# Side-chain changes in a minibinder against a DUF6624 protein

The target is a DUF6624 domain-containing protein from Nocardia beijingensis.

Target sequence: MPLLRQSVAEGKADRVHLAYLDDRVRTREKRPQVYGTQSLGLGGQICLLPIETLGRVNDRRAELGLPPLKEEDIANAWTIDEILVLSITY

Starting binder sequence: NNLLRKVKLRVIVFDEDGVELGVSEIEIAEDEVRLVVFKEHGLALVINRDYDKIILVSKNAAVFAPFKPDGEVTVILDGKTYTIRFERLN

Every structure and every effect on binding described here comes from computation, not from experiment.

## The binder's strands and an adjoining loop

Is a gain, a loss or no change predicted when the binder has arginine in place of Tyr51 and leucine in place of Ala62?

A large gain. Arg51 rests on target Thr79, as the tyrosine did. Ala62 reached only target Leu42, whereas leucine also meets Gly43, Gln45 and Trp78, and its backbone hydrogen-bonds to Gly43 and Gln45. Binder Asn60 loses its backbone bond to Gly43, and binder Ile55 leaves Trp78. Leucine's wider nonpolar reach may explain the gain, but neither change is tested alone. Both carry forward into the parent, the best design so far, from which each step starts.

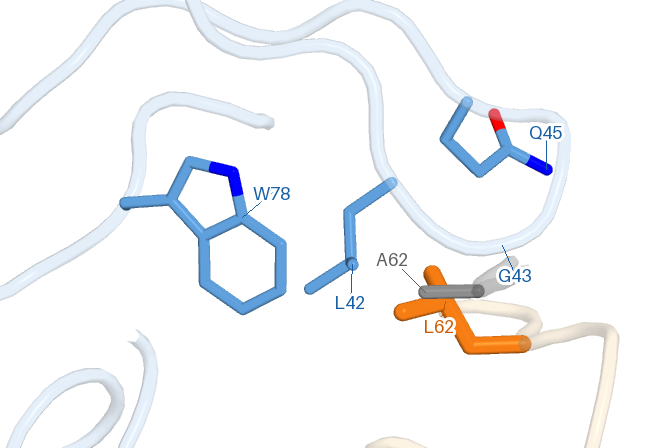
Leucine in place of binder Ala62, with the old side chain gray, the new one orange, and target Leu42, Gly43, Gln45 and Trp78 blue. Dashes in these pictures mark polar contacts in a single prediction; the text counts only contacts that most of the models share.

Do histidine in place of Val33 and methionine in place of Leu62 help or hurt predicted binding?

They hurt badly, and no reliable complex emerges. Val33 lay against target Asp81 and Val85, and Leu62 covered the patch around target Leu42. Either replacement could spoil a close fit.

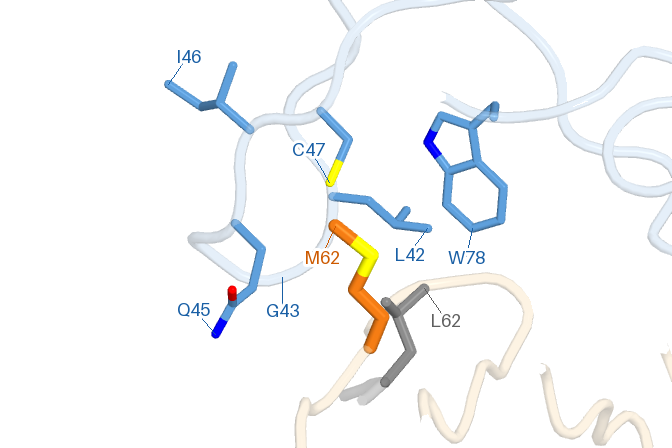
Methionine in place of binder Leu62, near target Leu42, Gln45 and Trp78.

How is affinity expected to respond to tryptophan in place of Ile55?

It decreases. Isoleucine touched target Glu82, while tryptophan also hydrogen-bonds to it and reaches Gln45 and Trp78. However, binder Leu62 loses its bond to Gln45, and binder Phe64 loses Trp78. The bulky ring seems to gain contacts at its neighbors' expense.

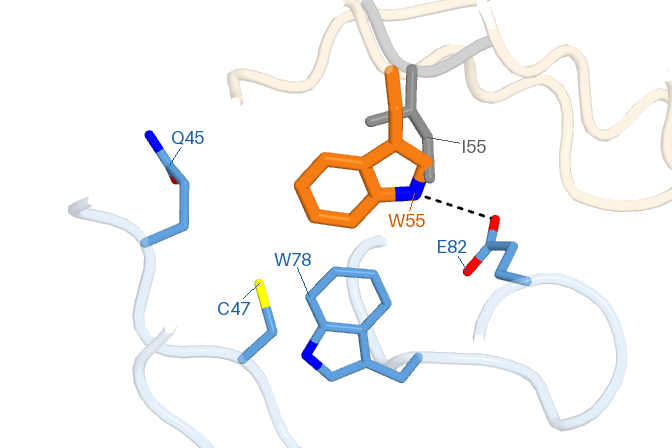
Tryptophan in place of binder Ile55, near target Gln45, Trp78 and Glu82.

Does serine in place of Phe64 bring a predicted gain, a loss or neither?

A large loss. Phenylalanine lay against target Cys47 and Trp78, and with serine the binder cannot be placed with confidence. A small hydroxyl side chain is probably a poor cover for this nonpolar patch.

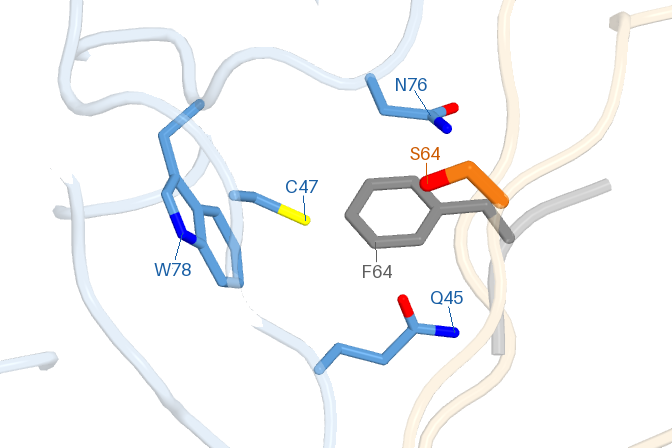
Serine in place of binder Phe64, near target Cys47 and Trp78.

## Around target Glu82

Is modelled binding helped or hurt by lysine in place of Val33 and histidine in place of Lys53?

It is badly hurt, leaving no dependable bound structure. Val33 touched target Asp81 and Val85, while Lys53 bonded to the target's Ala77 backbone and formed a salt bridge with Glu82. Histidine, shorter and mostly neutral, would struggle to do the same, though either change could be responsible.

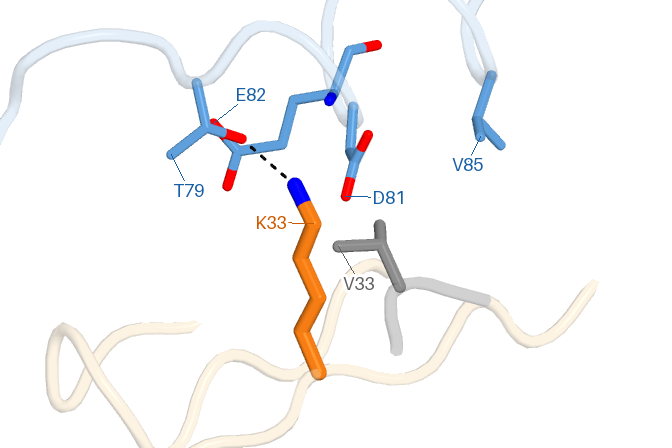
Lysine in place of binder Val33, near target Asp81, Glu82 and Val85.

What happens to expected affinity with valine in place of Ile55?

It falls sharply. Valine, one carbon smaller, only grazes target Glu82, where isoleucine sat snugly. Reach appears to matter, although this small difference hardly explains so large a fall.

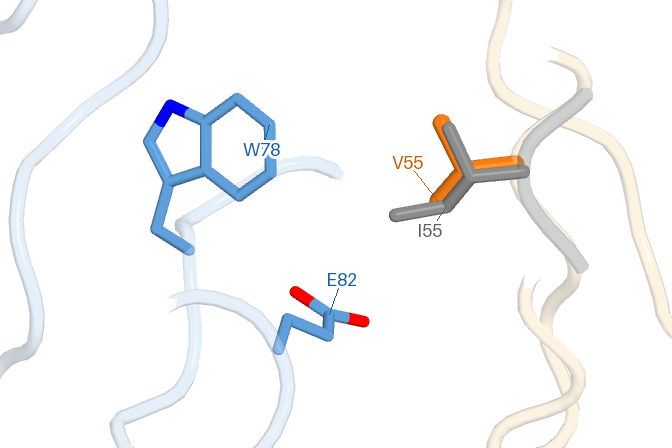
Valine in place of binder Ile55, near target Trp78 and Glu82.

Is the prediction for arginine in place of Lys53 a gain, a loss or no change?

A gain, and Arg53 joins the parent. It keeps the salt bridge to target Glu82 and the bond to the Ala77 backbone, and adds one to the Ala75 backbone. Binder Arg51 now bonds to both backbone sites too, though binder Leu62 loses its bond to target Gln45. Arginine's broad, charged tip probably suits a site where backbone oxygens lie beside an acid.

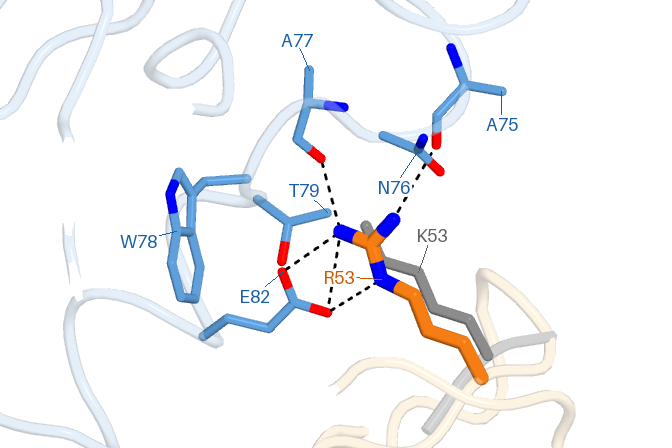
Arginine in place of binder Lys53, near target Ala75, Ala77 and Glu82.

Do tyrosine in place of Ile55 and lysine in place of Asn60 help or hurt computed binding?

They hurt greatly. Tyrosine meets target Trp78 and hydrogen-bonds to Glu82, while position 60 stays marginal. New contacts appear, including a salt bridge from binder Arg51 to Glu82, but binder Arg53 loses target Ala77 and Glu82, and binder Asn48 loses its bond to target Thr79. A large ring at 55 may again disturb its neighbors, though its effect is not isolated.

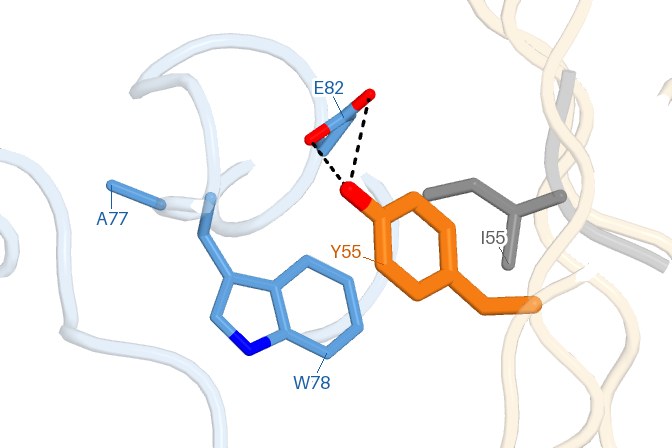
Tyrosine in place of binder Ile55, near target Ala77, Trp78 and Glu82.

Which way should predicted affinity move with threonine in place of Arg53?

Far down, with no credible placement of the binder. Short, uncharged threonine presumably cannot replace arginine's links to target Ala75, Ala77 and Glu82.

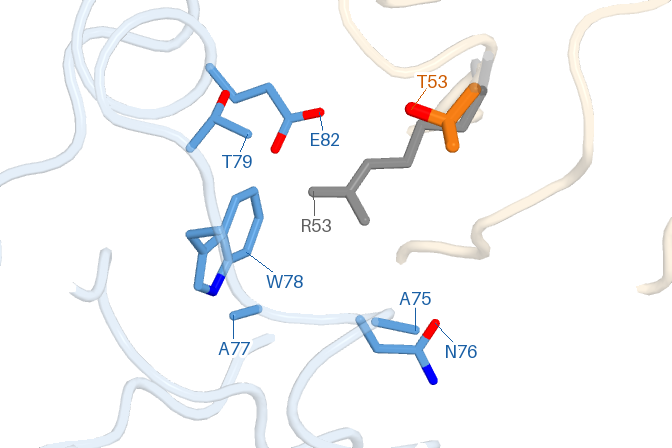
Threonine in place of binder Arg53, near target Ala75, Ala77 and Glu82.

## Along the target helix from Asp81 to Leu86

Is a gain or a loss expected from arginine in place of Asp31 and asparagine in place of Val46?

A large loss. Asp31 only skimmed target Asp81, and arginine finds no lasting partner. Val46 nestled against target Val85 and Leu86, whereas asparagine merely brushes Glu82 and Val85. Binder Val33 also loses Val85, and new contacts elsewhere with target Leu86 and Tyr90 do not compensate. A polar amide facing a nonpolar surface is a plausible cause, though the two changes cannot be separated.

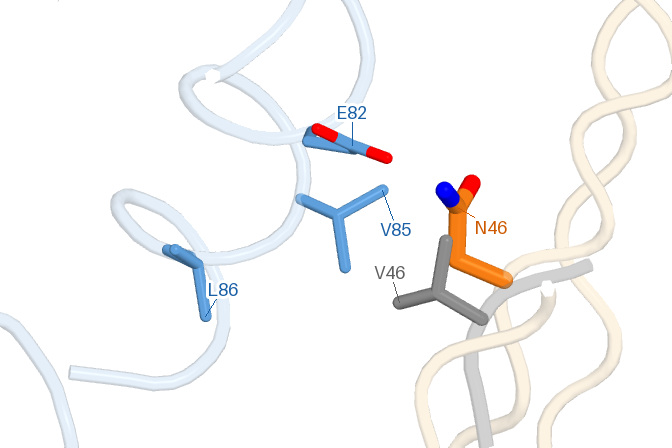
Asparagine in place of binder Val46, near target Glu82, Val85 and Leu86.

Does methionine in place of Val33 help or hurt predicted binding?

It hurts badly. Both side chains touch target Asp81, Glu82 and Val85, but binder Val46 now loses Val85, and binder Asn48 loses its bond to target Thr79. The longer chain may wedge the surfaces apart.

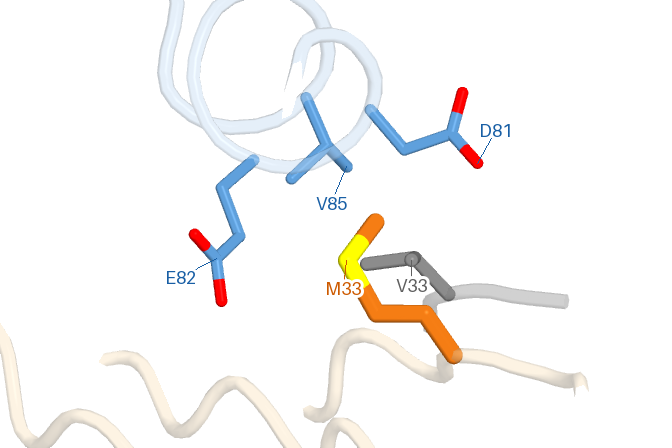
Methionine in place of binder Val33, near target Asp81, Glu82 and Val85.

What is the expected effect on affinity of arginine in place of Ile55?

A steep decrease. Although isoleucine lay against the target's acidic Glu82, a positive charge here yields no trustworthy complex. Binder Arg53 already pairs with that acid, so another long cation may crowd the site.

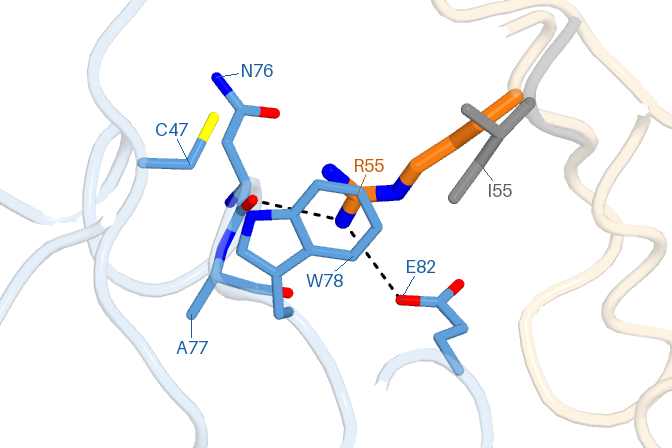
Arginine in place of binder Ile55, near target Trp78 and Glu82.

Does lysine in place of Ala44 give a computed gain, a loss or no change?

A gain, and Lys44 enters the parent. Alanine had no consistent contact, and lysine only brushes target Leu86, so the contacts do not explain the improvement.

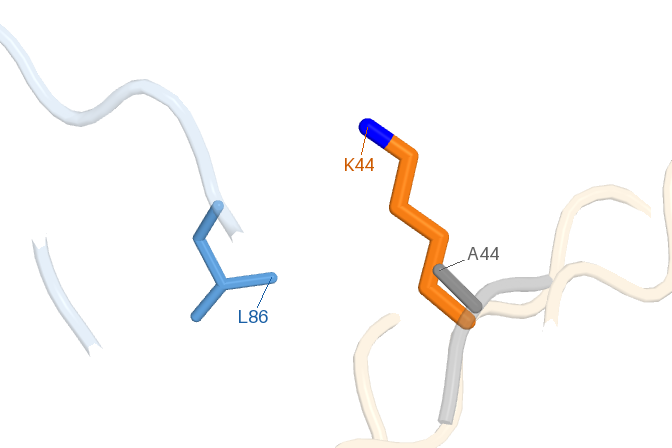
Lysine in place of binder Ala44, near target Leu86.

Is predicted binding helped or hurt by valine in place of Leu35 and serine in place of Asn60?

It is hurt. Position 35 still rests on target Val85, and position 60 still grazes target Gly43. The contacts reveal neither the cause nor which change matters.

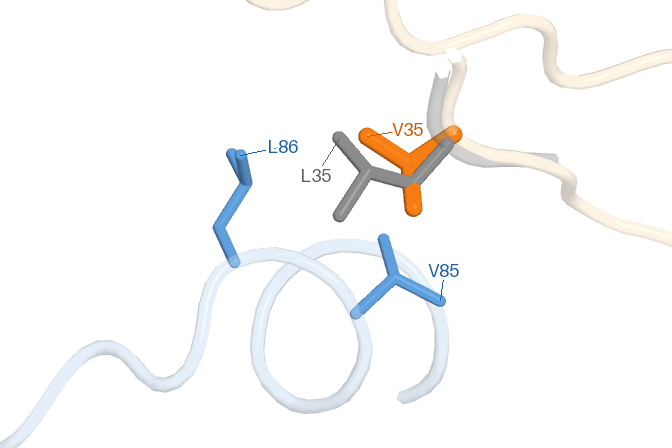
Valine in place of binder Leu35, near target Val85 and Leu86.

## Around target Trp78 and Thr79

How does expected affinity shift with leucine in place of Arg51?

It drops sharply. Leucine keeps the contact with target Thr79 but cannot make arginine's hydrogen bond to the Ala75 backbone. Binder Asn48 and Leu62 lose their bonds to target Thr79 and Gly43, respectively, and binder Phe64 leaves target Trp78. Arg51 may therefore steady the wider interface.

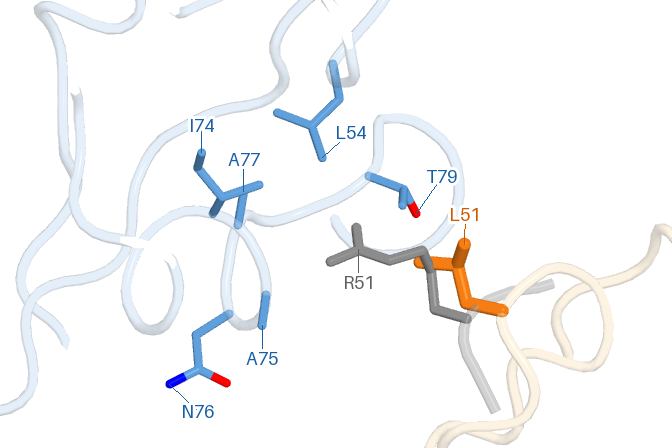
Leucine in place of binder Arg51, near target Ala75, Ala77 and Thr79.

Is a gain, a loss or no change predicted for threonine in place of Phe64?

A loss. The ring's contacts with target Cys47 and Trp78 give way to a faint touch on Gln45, and binder Leu62 loses its backbone bond to target Gly43. Like serine, threonine seems too small and polar for this patch.

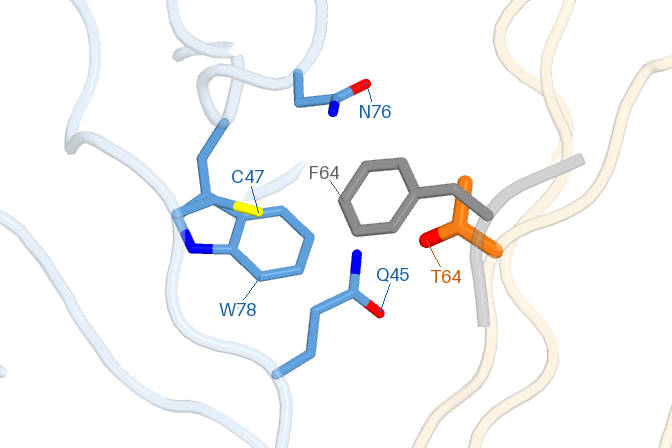
Threonine in place of binder Phe64, near target Gln45, Cys47 and Trp78.

## The whole interface

The best design has arginine in place of both Tyr51 and Lys53, leucine in place of Ala62, and lysine in place of Ala44. Its interface is modelled with confidence, and it is predicted to bind far better than the starting design.

Its sequence: NNLLRKVKLRVIVFDEDGVELGVSEIEIAEDEVRLVVFKEHGLKLVINRDRDRIILVSKNALVFAPFKPDGEVTVILDGKTYTIRFERLN

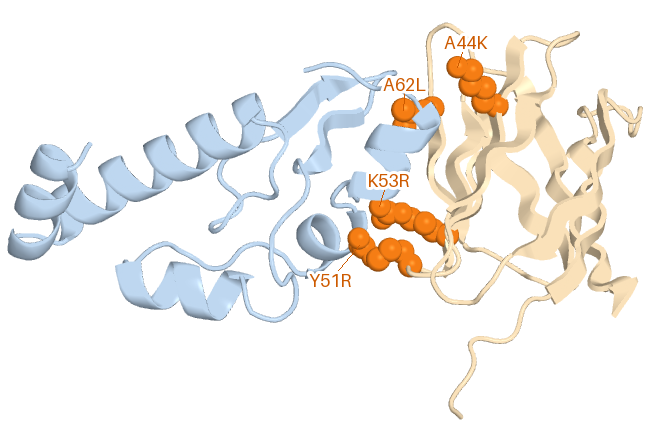
The final complex, with the target pale blue, the binder pale orange and side chains that differ from the start as orange spheres.

The predictions favor a binder with a polar center and nonpolar flanks. In the center, arginines at 51 and 53 donate hydrogen bonds to the target backbone around Ala75, Arg53 pairs with target Glu82, and binder Asn48 bonds to target Thr79 and Glu82. On one flank, leucine at 62 and phenylalanine at 64 cover target Leu42, Cys47 and Trp78. On the other, binder Val33, Leu35, Val46 and Val57 supply aliphatic partners for target Val85 and Leu86. Lysine is favored over alanine at 44, for unclear reasons.

The predictions disfavor short replacements at 53, leucine at 51, small polar residues at 64, extra bulk at 33 and possibly polarity at 46. At 55, isoleucine fares better than the smaller, aromatic and charged alternatives tried, even those that make more contacts of their own.